# Side-chain recognition between a minibinder and a Uma2 family endonuclease

The target is a Uma2 family endonuclease from Chloroflexota.

Target sequence: MVDTLTTQMTAAEFFELPETNQPTQLIDGELIVAASPIPYHQELSGNFFIGVKGIIPNGKVYFSPLDLYLDDANVPQPDLIWVAADGRCLITPKRFEGPPELIIEILSPGTARVDKIRKYRLYERHGVSEYWIVNAEERYVEVFTLVDGRYSLYGVFDEETPLTSPRLGATLDLKAIFT

Starting binder: MTFLEIVKEVFGLNEEQLKIVEEIVEKVEKRYDELKKNPNMTLSDMAEQLEDEVYDWLKDALKKLGVKKKDRYVRRAAEFAGEVTVYDKWKASQ

Predicted complex (target, then binder):
Amino acid sequence: MVDTLTTQMTAAEFFELPETNQPTQLIDGELIVAASPIPYHQELSGNFFIGVKGIIPNGKVYFSPLDLYLDDANVPQPDLIWVAADGRCLITPKRFEGPPELIIEILSPGTARVDKIRKYRLYERHGVSEYWIVNAEERYVEVFTLVDGRYSLYGVFDEETPLTSPRLGATLDLKAIFT
Amino acid sequence: MTFLEIVKEVFGLNEEQLKIVEEIVEKVEKRYDELKKNPNMTLSDMAEQLEDEVYDWLKDALKKLGVKKKDRYVRRAAEFAGEVTVYDKWKASQ
Repeated sequence: MVDTLTTQMTAAEFFELPETNQPTQLIDGELIVAASPIPYHQELSGNFFIGVKGIIPNGKVYFSPLDLYLDDANVPQPDLIWVAADGRCLITPKRFEGPPELIIEILSPGTARVDKIRKYRLYERHGVSEYWIVNAEERYVEVFTLVDGRYSLYGVFDEETPLTSPRLGATLDLKAIFT
Repeated sequence: MTFLEIVKEVFGLNEEQLKIVEEIVEKVEKRYDELKKNPNMTLSDMAEQLEDEVYDWLKDALKKLGVKKKDRYVRRAAEFAGEVTVYDKWKASQ
């Protein structure tokens, strides 16, 4: 069976599912259940949270688990988000709604390749201003910025090249993150 | 971003240099059409297979152009090519 072709679920149906210990998200109407993150993924999430929180100009940083409602077929669970004070993302009692100004996704070795590009296209079309794809294994970060509705690769950063973020207007030392 | 756009930006290629990479785009498209005929391959399987093949093609093309970059950037560009090709073509068929 092809792993993406036969399941269509709405966000309303997704929110009614029983609570689970496994990370779950809704992408293009498909329920995606992932393995629990490995310890290094959790360590990186924490390091990114501290680092990014120290450089945001306003608003708040949040980290997974969280539900980000984007539309009736899409409720991703990004690893980290920055909700800018002047941005479009709303914080409700139960979830986040609408595109944050920054999303950070930390890739796990077991993440399906197609699911990564689904999120890339999803965030692009919803207008997430800046998107960081973190390769934990190879220890680098790709920064994409939204230009006229399409992502452009702003830069690739690693432990030798400090990350610059146009939307944050700041620099992040990745040596402190990937330790 | 398309495959050509990624390769241009990651490797700093001008329009003349991109002509060699355009041949890879045609190979990728043909290869996807072949792979999708196999009922045992998932979308992720096809993306992984394309990544491996594009990596070799891109590495050869960059060598011909005299462009140096760490191997991991070549691998990541190839991975992105496989992912984008499979998802965009699958999405267009829905």

All structures and changes in binding described here are computed predictions, and none has been checked by experiment.

## The basic helix and its surroundings

The first design, L43->I/E83->Q, scores below the starting binder. Binder L43 originally rests against target V2 and V114, while E83, on binder helix 4, forms a salt bridge with target K116 and lies against R113 and I117. Glutamine has similar reach but no charge, a plausible cost beside these basic residues. The variant cannot be placed reliably, so its contacts are unknown.

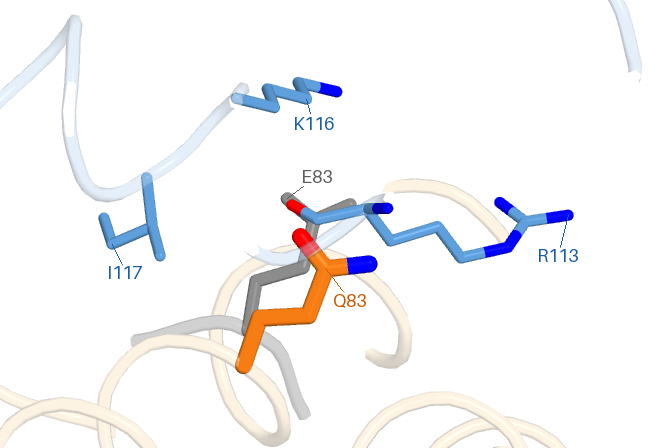
Binder E83->Q, with the old side chain gray, the new one orange, and target R113, K116 and I117 blue. Here and below, any dashes link polar atoms that lie close in one sampled model; the discussion ignores those that don't recur across predictions.

E51->K/E83->I also falls below the start, which remains the current lead. The replacements remove the acids that pair with target R113 and K116, respectively. No dependable bound structure emerges, but a lysine at position 51 on binder helix 3 would be expected to repel R113.

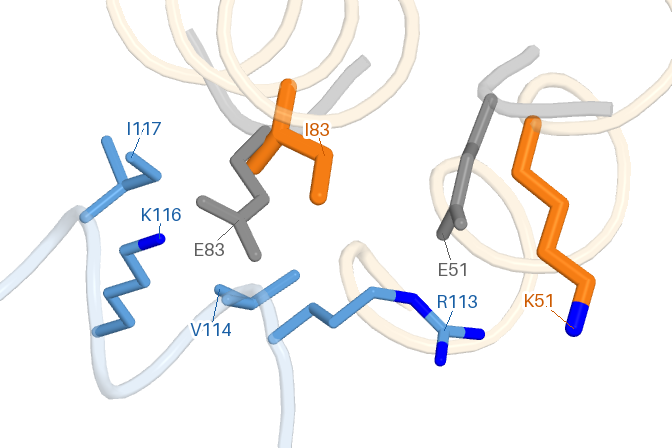
Binder E51->K/E83->I beside target R113, V114, K116 and I117.

With E48->I/Y87->T, the design scores below the current lead. Binder E48 lies against target R113, and binder Y87 hydrogen-bonds to target D28 while covering V114, I117, R118 and R121. Threonine is probably too short to span that surface, although the variant's placement is uncertain and either replacement could be responsible.

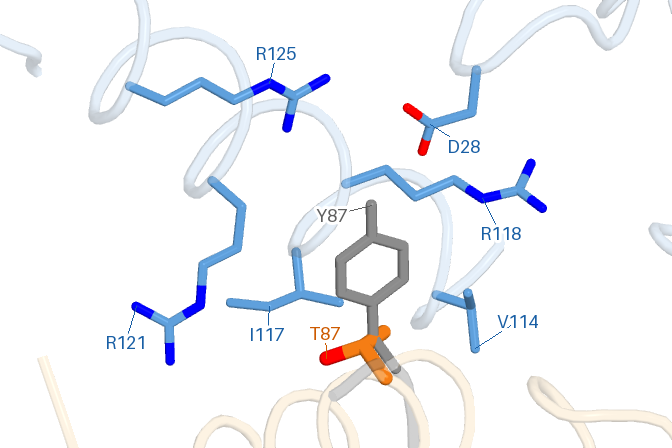
Binder Y87->T, overlaid on the earlier pose, with target D28, V114, I117, R118 and R121.

## The strands and the adjoining helix

T2->Y/R72->F scores below the current lead. Binder T2 only grazes target R150, whereas R72, on binder helix 4, bonds to the backbone of target E138, leans on Y140 and pairs with D158. Phenylalanine can supply neither polar interaction, which may explain the result, but the model gives no settled arrangement.

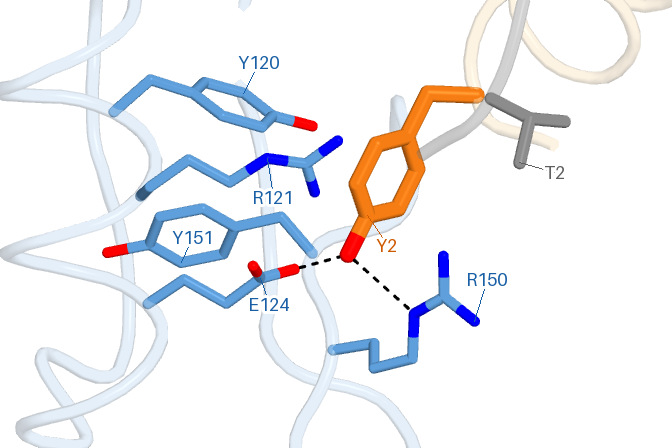
Binder T2->Y near target Y120, E124, R150 and Y151.

Y73->F/E83->D scores above the start and becomes the current lead. Binder F73 stays against target V156 but lacks the hydroxyl that bonded to D158. The shorter acid at 83 switches its salt bridge from target K116 to R113, which also gains backbone hydrogen bonds with binder A47 and E79. Closer engagement of this arginine may help, though neither replacement is tested alone.

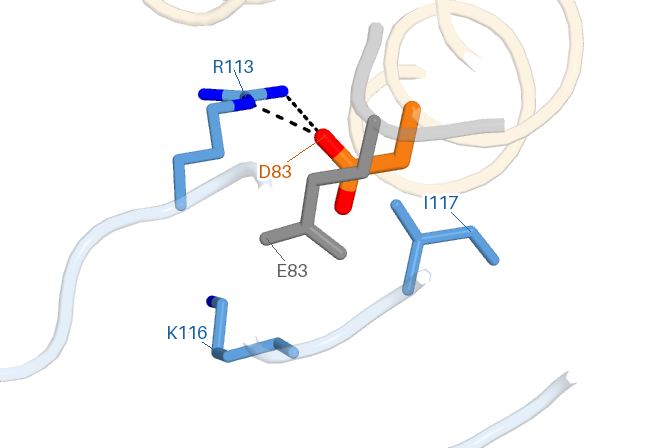
Binder E83->D among target R113, K116 and I117.

The design carrying S44->T/D88->R scores far below the current lead. Binder S44 merely brushes target R113 and V114, but binder D88 forms a salt bridge with target R121. Setting arginine against arginine seems the likelier penalty, an inference made without a trustworthy model of the new complex.

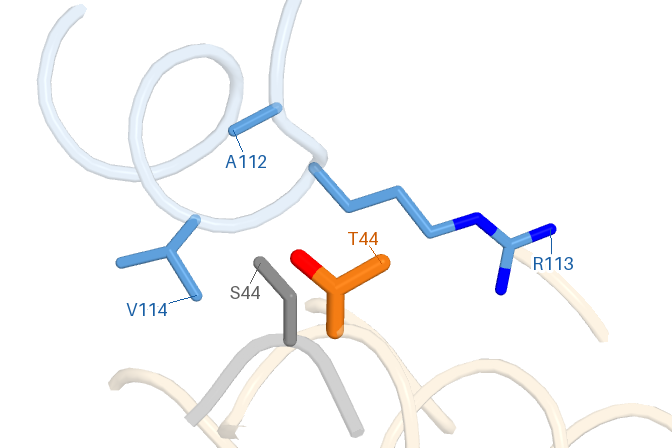
Binder S44->T next to target A112, R113 and V114.

F73->I/D83->L comes in below the current lead. Binder I73 fails to maintain the ring's contact with target V156. Binder L83 still touches target R113 and I117 but cannot form a salt bridge, and binder R76 loses its own bridge to target E142. Nonpolar contact at 83 appears to be a poor substitute for charge.

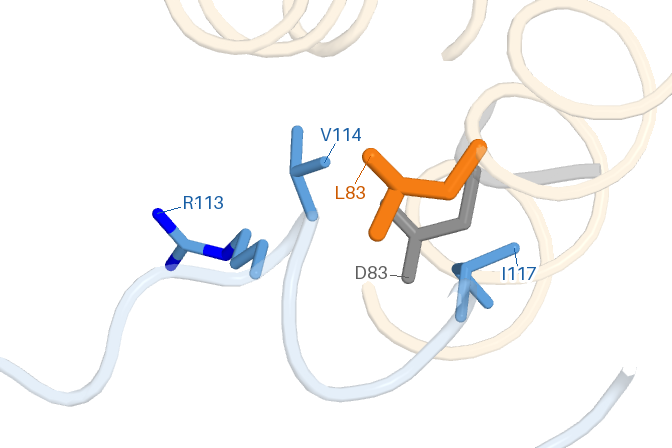
Binder D83->L facing target R113, V114 and I117.

I6->R/R72->K scores far above the current lead, and both replacements carry forward. On binder helix 1, I6 hardly reaches target L153, whereas R6 lies against it and forms a salt bridge with target E142. Binder K72 gives up the arginine's bridge to target D158, instead contacting Y140 and bonding to the E138 backbone.

Meanwhile, binder K70 pairs with target D158 and E160, and binder M1 gains a backbone hydrogen bond with target Y151. Fuller pairing of the target's acids plausibly outweighs the loss of a bridge between binder K91 and target D28.

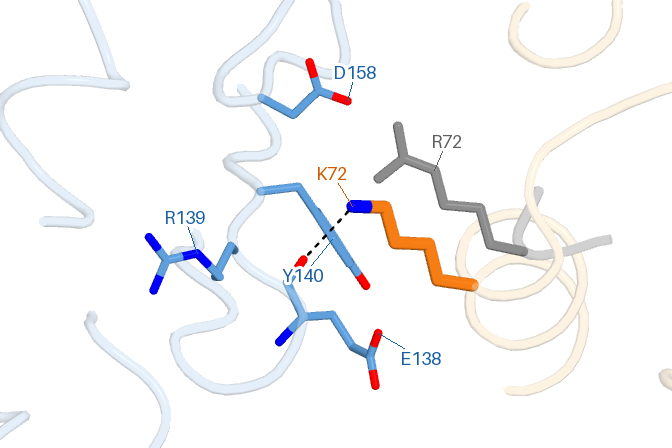
Binder R72->K with target E138, R139, Y140 and D158.

## Around target R113 and the acidic loop

E48->D/V84->S scores about level with the current lead and is not kept. Binder D48 makes a salt bridge with target R113, which E48 simply touched, but binder K70 loses its bridge to target E160. Position 84 remains at the fringe of target I117 and R121 with either side chain. The gains and losses may cancel.

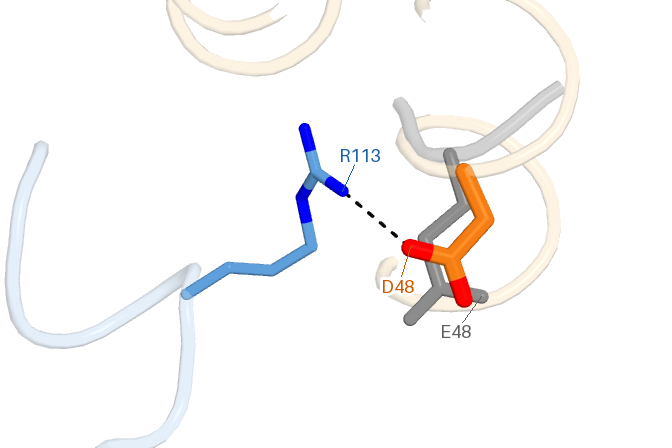
Binder E48->D alongside target R113.

After K70->V/F73->Y, the design scores far below the current lead. Valine in this binder loop forfeits the bridges to target D158 and E160 and finds no stable partner. Binder Y73 keeps its contacts with target Y140 and V156 and hydrogen-bonds to D158, which also pairs with binder K69. These additions apparently cannot make up for a well-placed lysine, though the tyrosine may share the blame.

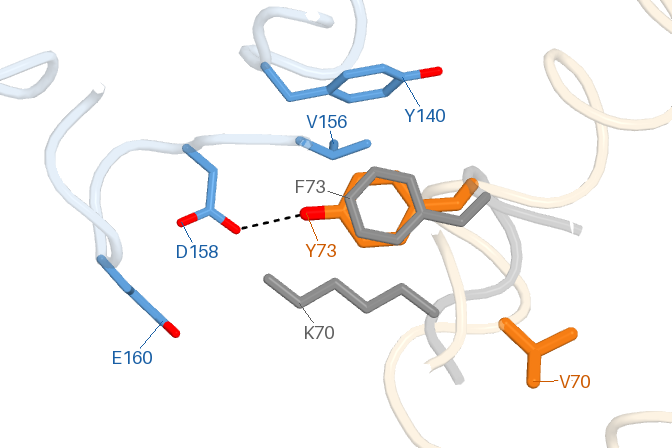
Binder K70->V/F73->Y opposite target Y140, V156, D158 and E160.

S44->E/D83->E scores above the current lead and takes its place. Where serine made only glancing contact, binder E44 rests against target A112 and R113, bonds to the backbone of R113 and V114, and forms a salt bridge with R113. A carboxylate suits the start of a helix, where backbone NH groups are exposed. Binder E83 returns its bridge to target K116, so the benefit may come from the two acids serving different basic residues.

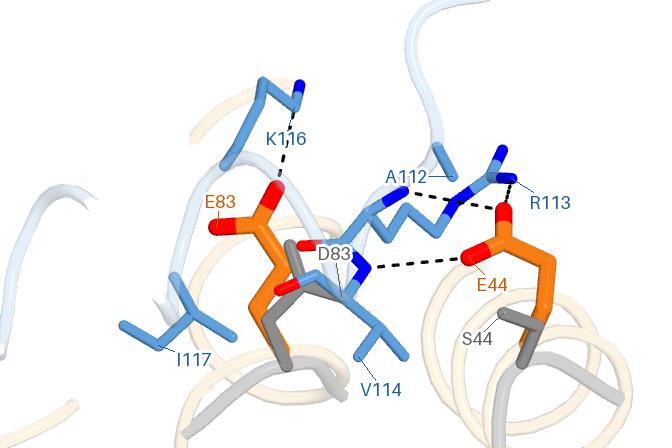
Binder S44->E/D83->E along target A112, R113, V114, K116 and I117.

## Around target E142

P39->L/R76->N lands far below the current lead. Binder loop position 39 scarcely meets target M1 before or after. Binder R76 forms a salt bridge with target E142, despite lying near the positive K116; N76 offers neutral hydrogen bonds to target Y140 and E142 instead. Binder F80 and M1 also lose contacts with target Y120. The result suggests that the arginine's reach and charge are worth the nearby repulsion.

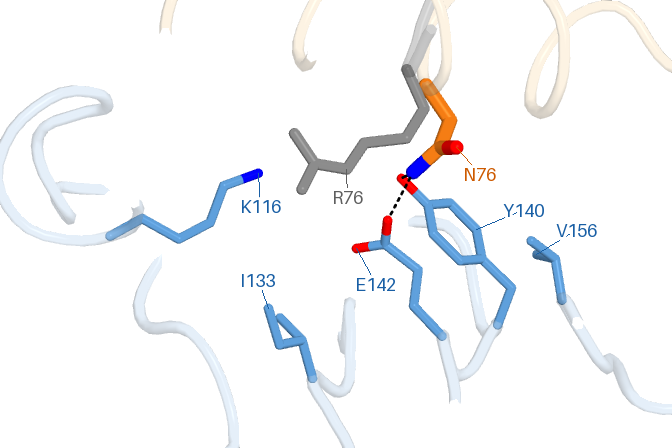
Binder R76->N amid target K116, Y140 and E142.

R6->D/E83->Q scores below the current lead. The salt bridges to target E142 and K116 both disappear. Binder D6 only skims target L153, while binder Q83 stays against target R113 and I117. Binder M1 also loses its backbone hydrogen bonds. Complementary charge probably matters, but the two contributions cannot be separated.

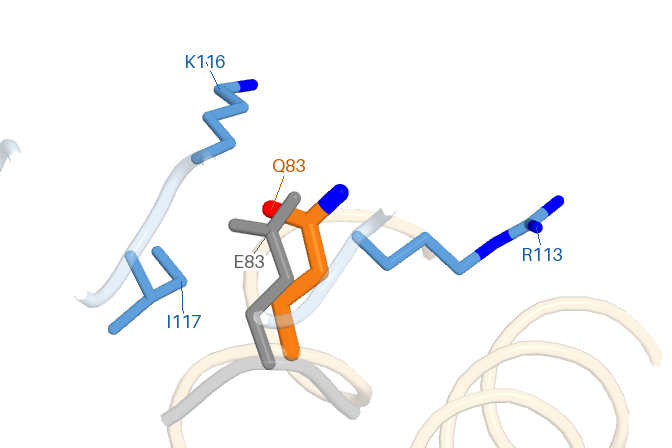
Binder E83->Q beside target R113, K116 and I117.

## Along binder helix 4

With K72->N/D88->Y, the design scores far below the current lead. In the lead, binder K72 bridges to target D158 as well as contacting E138 and Y140, and binder D88 pairs with target R121. Neutralizing both may release opposite ends of the helix, although no reliable binding geometry is available to show this.

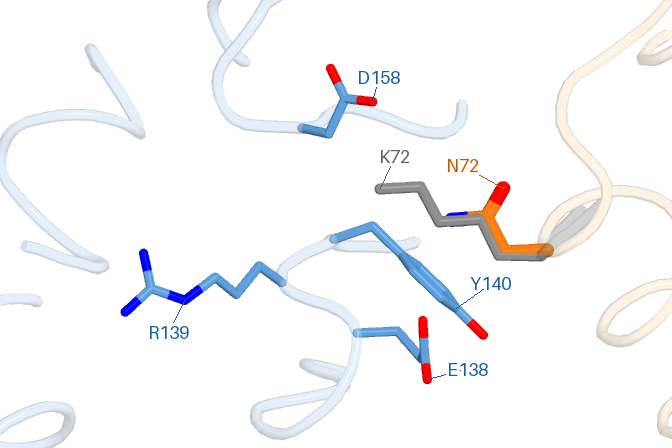
Binder K72->N, overlaid on the earlier pose, with target E138, R139, Y140 and D158.

E79->Q/V84->F scores below the current lead. Binder Q79 loses the acid's bridge to target K116 and its contact with R113. Binder F84 reaches target I117, Y120 and R121, covering more than valine did, while binder M1, E44 and K70 each lose a polar interaction. Either the added packing fails to repay the lost charge, or the larger ring itself disturbs the fit.

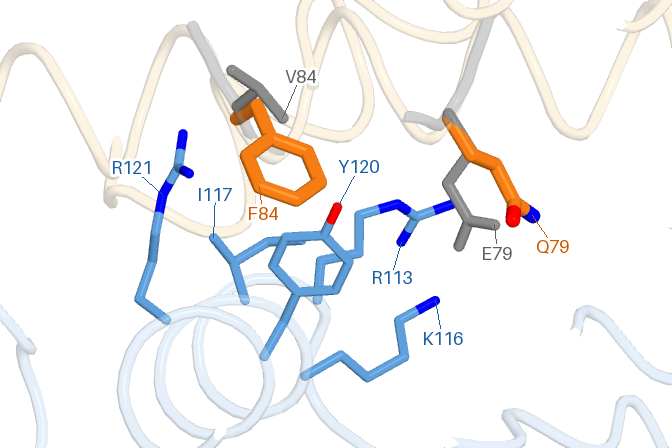
Binder E79->Q/V84->F against target R113, K116, I117, Y120 and R121.

## The whole interface

The best design carries I6->R/S44->E/R72->K/Y73->F, with position 83 back at its original glutamate. It scores far above the starting binder, and its interface is predicted with confidence.

Final binder: MTFLERVKEVFGLNEEQLKIVEEIVEKVEKRYDELKKNPNMTLEDMAEQLEDEVYDWLKDALKKLGVKKKDKFVRRAAEFAGEVTVYDKWKASQ

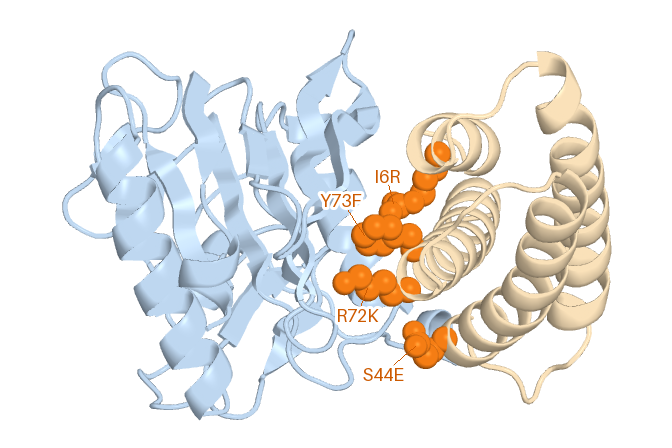
The final complex, with the target pale blue, the binder pale orange and side chains that differ from the start as orange spheres.

The predictions favor a binder that matches two oppositely charged regions of the target. Because replacements come in pairs, preferences at single positions remain inferences. Toward the basic helix, the models favor acids: binder E44 and E51 for target R113, binder E79 and E83 for target K116, and binder D88 for target R121. Aspartate also appears acceptable at 83. Toward the acidic strand and loop, they favor long basic side chains: binder R6 and R76 for target E142, and binder K70 and K72 around target D158.

Aromatic residues supply much of the modelled packing, with binder F73 on target Y140 and V156, binder F80 on target Y120, and binder Y87 across target I117, R118 and R121. The predictions argue against shrinking the rings at 73 and 87 and, most consistently, against neutralizing or reversing a paired charge, even when the design gains a hydrogen bond or nonpolar contact in exchange.